# A minibinder against a bacterial Nudix hydrolase domain

The starting design is a 63-residue minibinder that lays four strands and a long loop against a bacterial Nudix hydrolase domain-containing protein. All structures and outcomes here are computed, so every effect on binding is a prediction rather than a measurement.

Target sequence: MNARAASSRKISAGILLFRRKGKRIEVLLGHPGGPFWKKKDHGAWTIPKGLVASGEDLLDAARREFEEETGHRGGDDHIPLGKAKQPGGKTVHVWAAEGKWNPDKLKSNLFEMEWPPRSGKHQSFPELDRAAWFSIDEAFLRILKGQGVFLDRLKDAVSFD

Starting binder: MYVLEDQGVIIVPEPAGPNTLILFFKRDGKWSLTKIEYPSDFDGEPSTIEEAKAKIAELEAKQ

Computed backbone of the complex, before any changes:
Amino acid sequence: MNARAASSRKISAGILLFRRKGKRIEVLLGHPGGPFWKKKDHGAWTIPKGLVASGEDLLDAARREFEEETGHRGGDDHIPLGKAKQPGGKTVHVWAAEGKWNPDKLKSNLFEMEWPPRSGKHQSFPELDRAAWFSIDEAFLRILKGQGVFLDRLKDAVSFD
Amino acid sequence: MYVLEDQGVIIVPEPAGPNTLILFFKRDGKWSLTKIEYPSDFDGEPSTIEEAKAKIAELEAKQ
């Protein structure tokens, strides 16, 4: 036992894709799809991430989830940024990877939900409805509050250059 | 607390099981507690039913 007990302590994994633009670092964030987030911008963007399956390697999960949510394989040479506990009690593990990608080519898996509530209407929404590159400063304004720590860790990890 | 006033929704991300959210939904001027299936990773701020009820009372007093 207890796949159920293990899954109630949810663990997510994700990839913070970054690129160098002159002297600056930019990071790739995604905007969650669906009706809850449609009109939210600041504090709403996420590192592409998702739940780790029971027995799944954390980095493998991060890579799988990044591709499922963006349609892009992400970068190589992953740099661990560690873990952080989120406001809802989940733990997120993040790796950084340097890479290039045109977020206009976003191809995100869909999910379905009944919306509006009690309507009987089931609608499909992308996991991410937009993706964009942000400077680190701009990312701090847009990223989900509990994920800002990974932006700090990225800065530390790449500042040696 | 996550409040979508323009859609008449207040989300209470109370665990009712995987892929499930509890929320208050306003329909015909009336707020009701309901459960929905939400098969995506919800990252909104946690809240309680009591906090959501207090927010509803606040919103109703503005009307």
């Amino acid at each position: 036992m207890n796949a159920r007990a293990a899954s109630s302590r949810k663990i997510s994994a994700g990839i913070l894709l970054f690129r160098r633009k002159g002297k600056r670092i930019e990071v790739l964030l995604g905007h969650p799809g669906g009706p809850f987030w449609k009109k939210k911008d600041h504090g709403a963007w996420t590192i592409p991430k998702g739940l780790v399956a029971s027995g799944e390697d954390l980095l493998d999960a991060a890579r799988r989830e990044f591709e499922e949510e963006t349609g892009h394989r992400g970068g190589d040479d992953h740099i661990p940024l560690g873990k952080a506990k989120q406001p809802g009690g989940k733990t997120v593990h993040v790796w950084a990877a340097e890479g290039k990608w045109n977020p206009d080519k976003l191809k995100s898996n869909l999910f379905e939900m009944e919306w509006p509530p009690r309507s009987g209407k089931h609608q499909s929404f992308p996991e991410l409805d937009r993706a964009a590159w942000f400077s680190i400063d701009e990312a701090f304004l847009r990223i989900l509050k509990g994920q800002g720590v990974f932006l700090d860790r990225l800065k530390d990890a790449v500042s040696f250059d | 607390m996550y409040v979508l006033e323009d859609q008449g929704v207040i989300i209470v991300p109370e665990p009712a099981g995987p892929n499930t959210l509890i929320l208050f939904f306003k329909r015909d001027g009336k707020w009701s507690l309901t459960k929905i299936e939400y098969p995506s990773d919800f990252d909104g701020e946690p809240s309680t039913i009591e906090e959501a009820k207090a927010k509803i009372a606040e919103l109703e007093a503005k009307q």

On the strands, binder Leu4, Ile11, Leu21 and Ile36 gather around target Phe36, while binder Tyr2 rests on the neighboring Trp37. Binder Val9, Phe25 and Thr34 meet the target loop running from Trp115 to Arg118. In the binder's long loop, Tyr38 touches target Phe36, Phe111 and Met113, and Asp41 and Asp43 form salt bridges with target Lys49 and Lys90.

Each step makes one substitution in the baseline, meaning the best design so far.

## The binder's long loop

Step 1, S40R, is predicted to be harmless, and the baseline stays. Binder Ser40 touches target Phe111 and hydrogen-bonds to Glu127. Arginine keeps the Phe111 contact, forms a salt bridge with Glu127 and bonds to its backbone, while binder Phe25 picks up target Pro116. The cost of desolvating and ordering a long, charged side chain may cancel these gains.

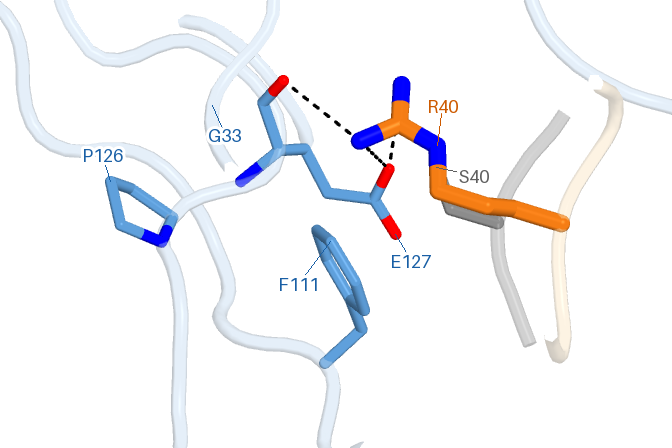
S40R beside target Gly33, Phe111, Pro126 and Glu127, with the old side chain in gray, the new one in orange and target residues in blue. Here and below, any dashes link polar atoms that lie close in one sampled model; the text counts only contacts that most of the models share.

In step 2, F42Y comes out level in the prediction and is not adopted. Binder Phe42 lies against target Phe36 and Trp37, and its backbone hydrogen-bonds to Lys90. Tyrosine retains only Phe36, though binder Ser32 gains a hydrogen bond to target Arg118. Keeping an aromatic ring on Phe36 may be what matters most here.

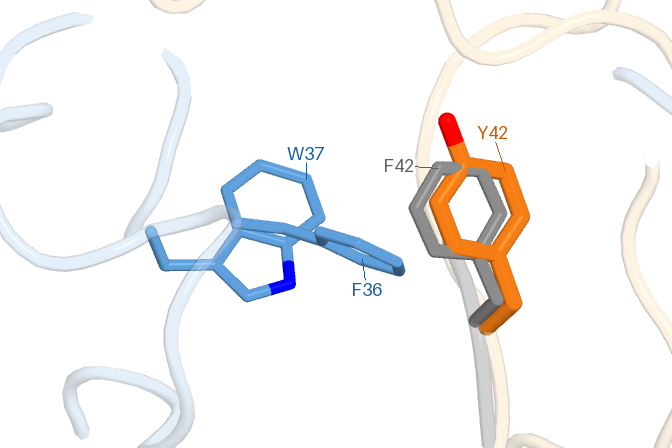
F42Y with target Phe36 and Trp37.

Step 3, E45K, is predicted to destabilize the complex and is dropped. Binder Glu45 only grazes target Lys145, and lysine makes no lasting contact at all. Binder Asp43 also loses its salt bridge to target Lys90. Reversing a charge probably weakens the match between this acidic loop and the lysines facing it.

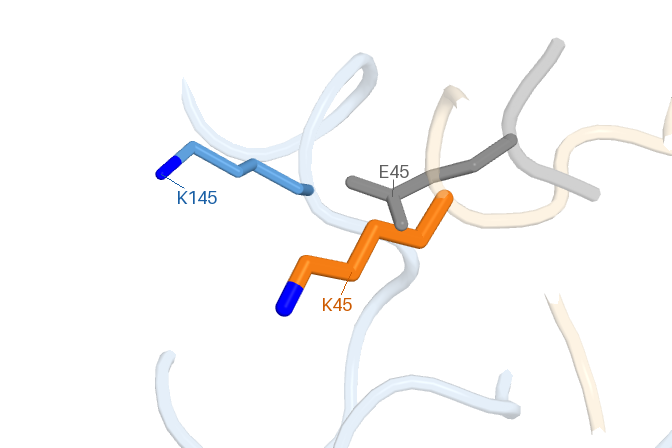
E45K with target Lys145.

Y38Q, in step 4, comes out behind in the prediction, so tyrosine stays. Its ring spans target Phe36, Phe111 and Met113, whereas glutamine reaches only Phe36. A narrower, polar side chain seems a poor cover for this broad hydrophobic patch.

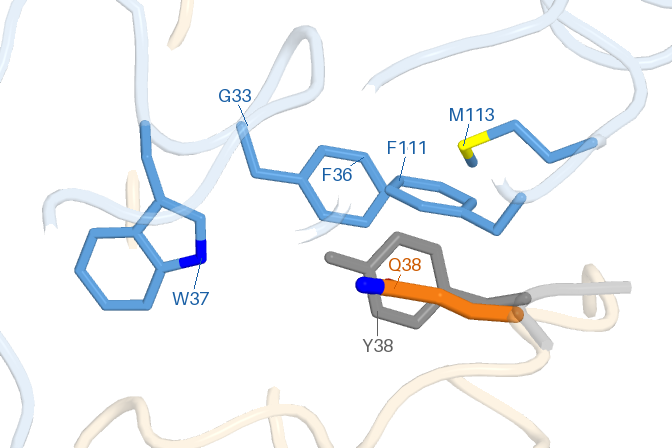
Y38Q among target Gly33, Phe36, Trp37, Phe111 and Met113.

## The rim from target Met113 to Arg118

Step 5 makes R27E, with no predicted change in standing, and the baseline keeps arginine. Binder Arg27, on the third strand, only brushes target Pro117 and Arg118. Glutamate forms a salt bridge with Arg118, and binder Ser32 gains a hydrogen bond to the same residue. Water competes for such pairings, which may be why they bring no net benefit.

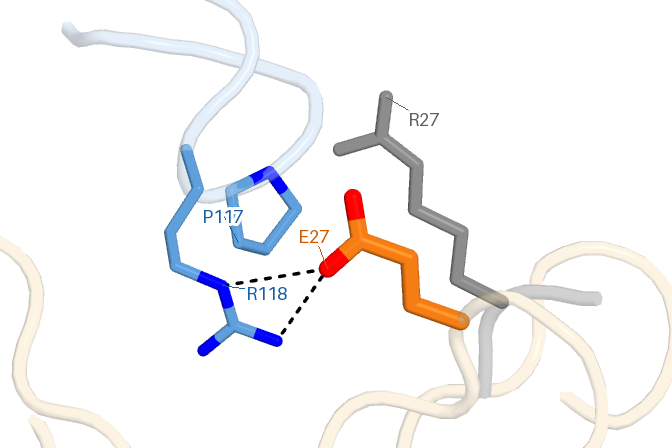
R27E with target Pro117 and Arg118.

Q7I is predicted to be harmless in step 6 and is not carried forward. Binder Gln7, in a short loop, hydrogen-bonds to the backbone of target Pro35. Isoleucine cannot make that bond and just skims Pro35 and Trp115, while binder Phe25 gains contact with target Pro116. The bond appears dispensable.

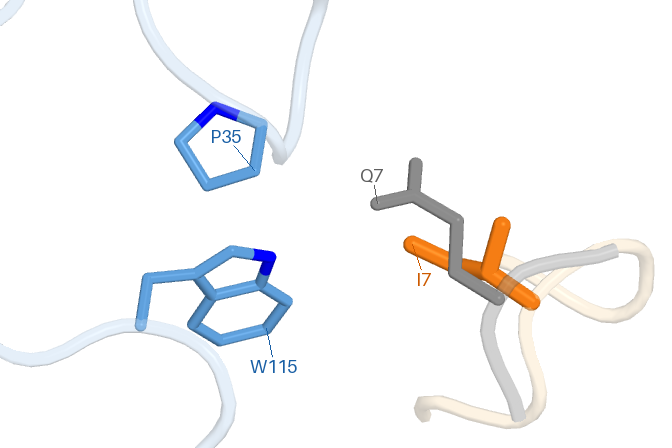
Q7I with target Pro35 and Trp115.

Step 7, E37N, ties with the baseline in the prediction and is set aside. At this spot on the binder's fourth strand, glutamate and asparagine alike make only glancing contact with target Met113, so the charge probably matters little. Binder Arg27 ends up near the like-charged target Arg118, without an evident penalty.

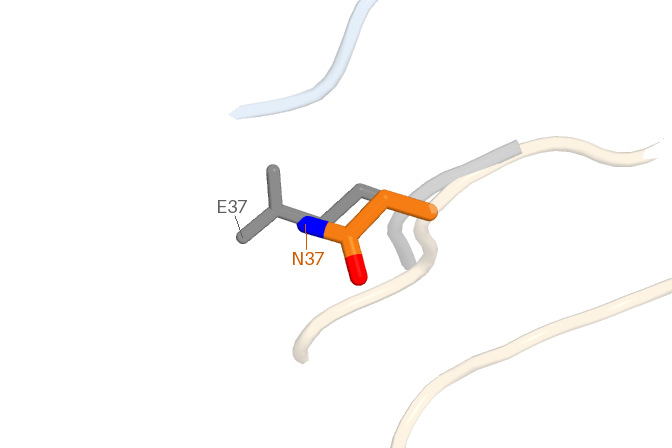
E37N, with no target residue close enough to be drawn.

## The strands over target Phe36

In step 8, I11V is predicted to stabilize the complex and becomes the baseline. Both isoleucine and valine, on the binder's second strand, rest against target Phe36, so the contacts at this position do not explain the gain. Valine keeps the branched shape that suits a strand, and being one carbon smaller may let the sheet settle more comfortably.

In this new baseline, binder Gln7 hydrogen-bonds to target Trp115, binder Arg27 bonds to the backbone of target Pro117 and Arg118, and binder Thr34 leans on Arg118.

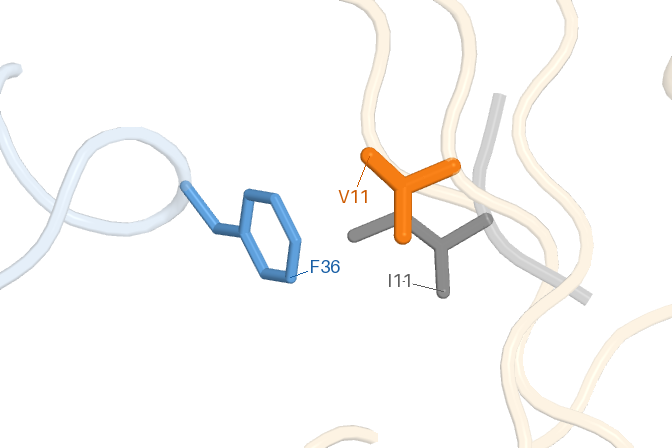
I11V with target Phe36.

Step 9, L4W, is predicted to be harmful and is discarded. Binder Leu4, on the first strand, touches target Phe36 and Trp115. Tryptophan gives up Trp115, lies against Phe36, Trp37 and Lys40, and hydrogen-bonds to the Phe36 backbone.

Elsewhere, binder Gln7 loses its bond to target Trp115, and binder Val9 and Leu23 leave target Pro117. New contacts from binder Phe25, Thr34 and Ile36 to target Pro116, Arg118 and Pro117, respectively, do not make up the difference. The bulky ring probably shifts how the whole sheet sits.

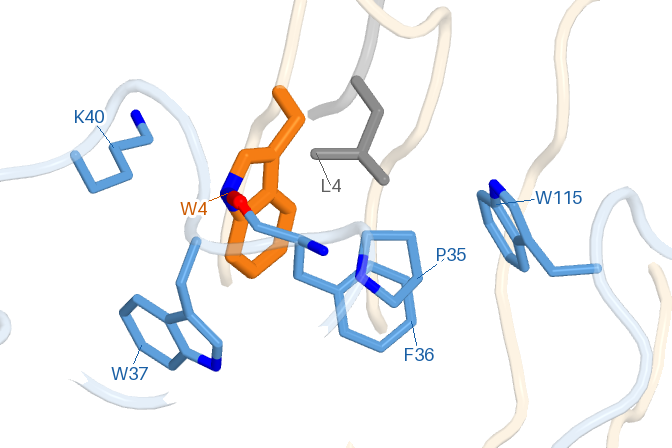
L4W among target Pro35, Phe36, Trp37, Lys40 and Trp115.

## Beside target Arg118

T34N, in step 10, comes out far behind in the prediction, and threonine stays. Either side chain rests against target Arg118, so the contacts leave the large drop unexplained. The cause may lie in the binder's own fold: position 34 is on the fourth strand, and threonine favors strand geometry much more than asparagine does.

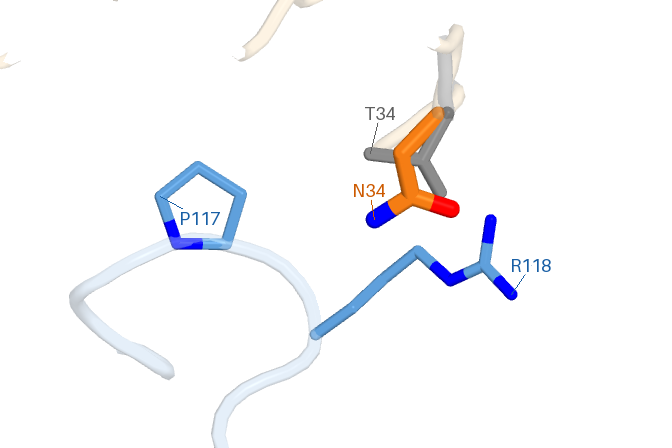
T34N with target Pro117 and Arg118.

Step 11, R27A, is predicted to destabilize the complex and is not kept. Binder Arg27 hydrogen-bonds to the backbone of target Pro117 and Arg118, which alanine cannot reach. Binder Gln7 and Val9 also lose their contacts with target Trp115 and Pro117, respectively. Since glutamate is tolerated on the earlier baseline, the position may need a polar side chain that reaches this loop more than it needs a positive charge.

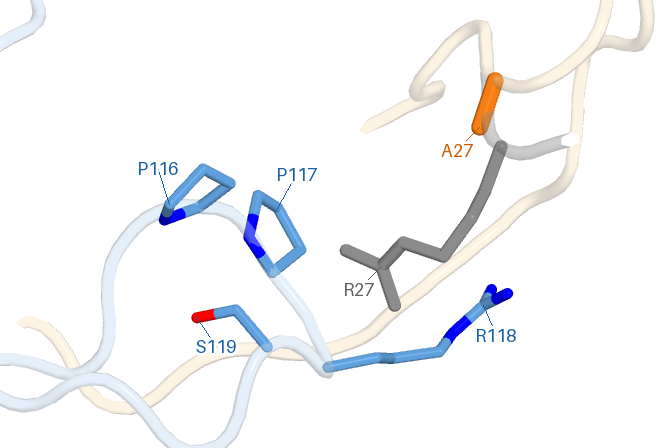
R27A with target Pro116, Pro117, Arg118 and Ser119.

## Around target Phe36, Trp37 and Phe111

In step 12, G44N is predicted to be harmful, so glycine remains. Binder Gly44, in the long loop, is in faint contact with target Trp37, while asparagine instead grazes Pro87 and Gly88. Binder Asp41 comes away from target Gly50 and Leu51, and binder Pro46 from target Gly88. The loop may rely on glycine's backbone freedom to seat these neighbors.

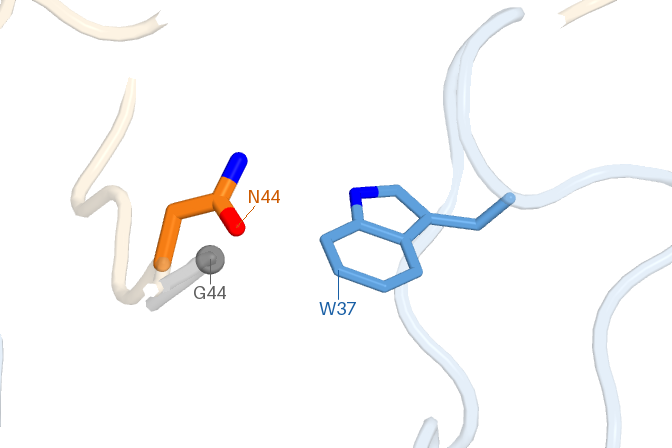
G44N with target Trp37.

Step 13, Y2I, comes out ahead in the prediction and joins I11V in the baseline. Binder Tyr2, on the first strand, touches only target Trp37, whereas isoleucine contacts both Phe36 and Trp37. A compact, branched hydrophobe seems to fit against the pair of rings better than a long aromatic side chain.

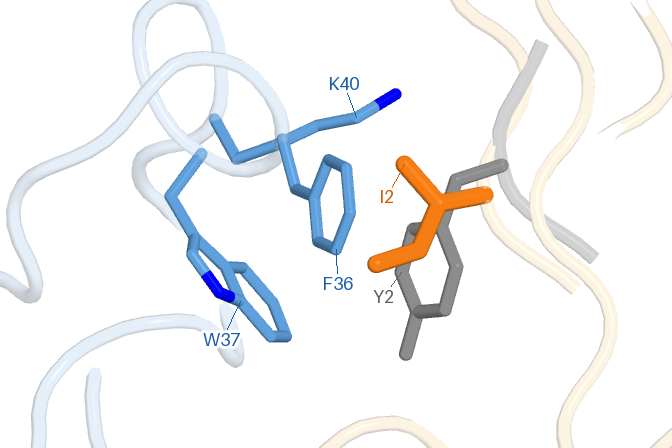
Y2I with target Phe36, Trp37 and Lys40.

With G44V in step 14, the design falls behind in the prediction, and the substitution is dropped. Valine makes fuller contact with target Trp37 than glycine does, but binder Asp43 loses touch with target Leu144. Both a polar and a hydrophobic replacement cost neighboring contacts, which suggests that the loop's shape depends on glycine.

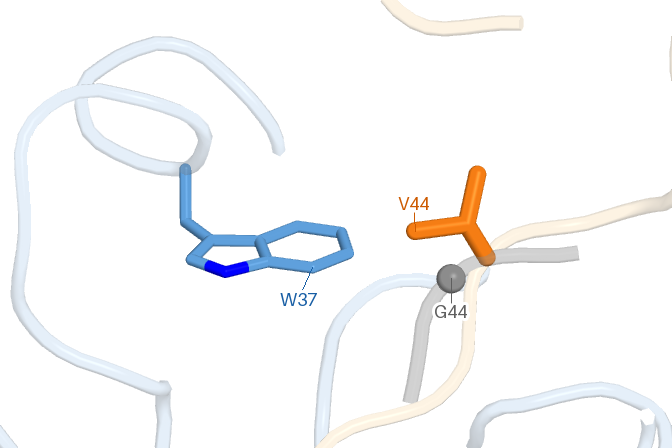
G44V with target Trp37.

Step 15, S40P, is predicted to be neutral and leaves the baseline unchanged. Proline keeps serine's contact with target Phe111 but loses the hydrogen bond to Glu127. Elsewhere, the backbone of binder Leu33 bonds to target Arg118, and binder Glu45 forms a salt bridge with target Lys145. Binder Gln7, Pro18 and Thr34 lose contacts with target Trp115, Lys10 and Arg118, respectively. Serine, arginine and proline all touch Phe111 and fare alike, so pairing with Glu127 appears optional.

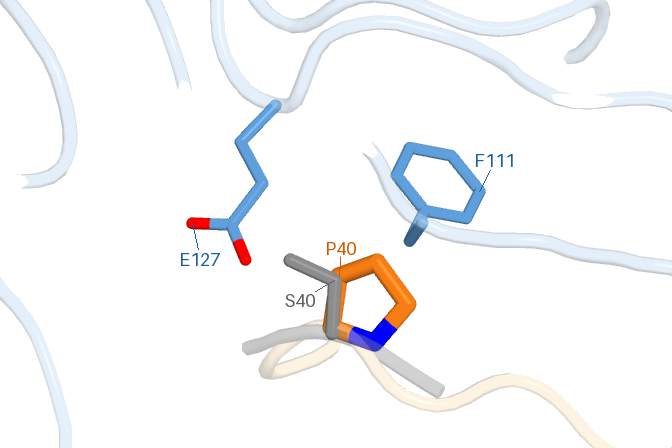
S40P with target Phe111 and Glu127.

L21G, in step 16, is predicted to destabilize the complex severely and is discarded. Binder Leu21, on the third strand, presses against target Phe36, while glycine offers no stable contact. Binder Ile36 now touches Phe36, but binder Gln7, Val9 and Thr34 lose their contacts with target Trp115, Pro117 and Arg118, respectively. Glycine probably both opens a cavity in the hydrophobic cluster and loosens the strand.

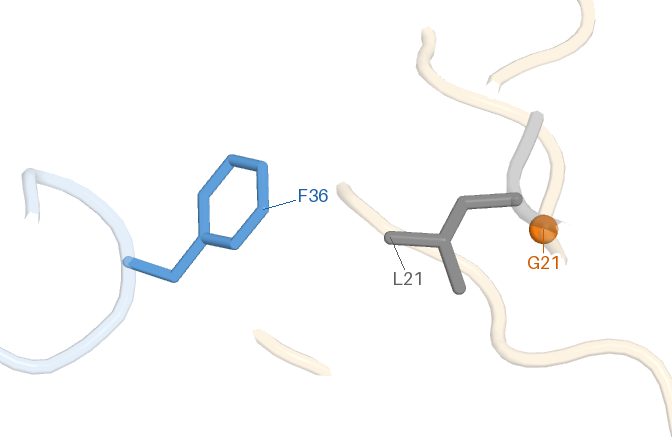
L21G with target Phe36.

## The resulting complex

The best design carries I11V and Y2I. It comes out far ahead of the start in the prediction, and its interface is modeled with confidence.

Final binder: MIVLEDQGVIVVPEPAGPNTLILFFKRDGKWSLTKIEYPSDFDGEPSTIEEAKAKIAELEAKQ

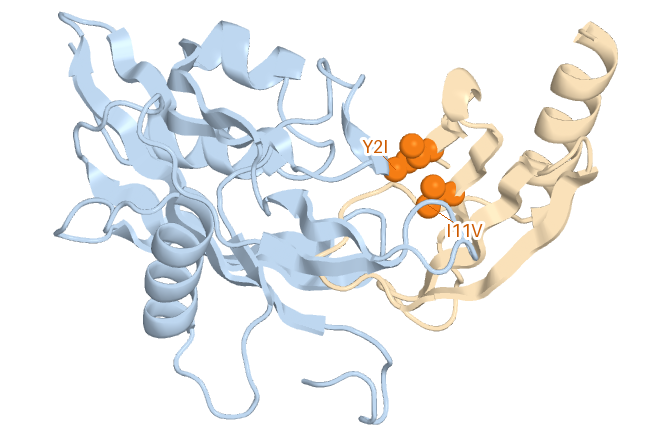
The whole final complex, with the target in pale blue, the binder in pale orange and the side chains that differ from the start as orange spheres.

## What the target wants

The predictions favor a close-fitting hydrophobic cluster around target Phe36, supplied by binder Ile2, Leu4, Val11, Leu21, Leu23, Tyr38 and Phe42. Small or medium aliphatic side chains suit positions 2, 4, 11 and 21, while an aromatic ring at 38 extends the cover to target Phe111 and Met113. Tryptophan at 4, glutamine at 38 and especially glycine at 21 are best avoided.

Along target Trp115 to Arg118, the modeled interface uses hydrophobic binder Val9, Leu23 and Phe25. The predictions strongly favor threonine over asparagine at binder position 34, and a long polar side chain over alanine at 27.

In the long loop, they favor glycine at 44 and acidic residues facing the target's lysines: Asp41 at Lys49 and Lys90, Asp43 at Lys49, and Glu45, rather than lysine, at Lys145. Binder positions 7, 37 and 40 tolerate the substitutions tried, and new salt bridges to target Glu127 or Arg118 bring no predicted advantage.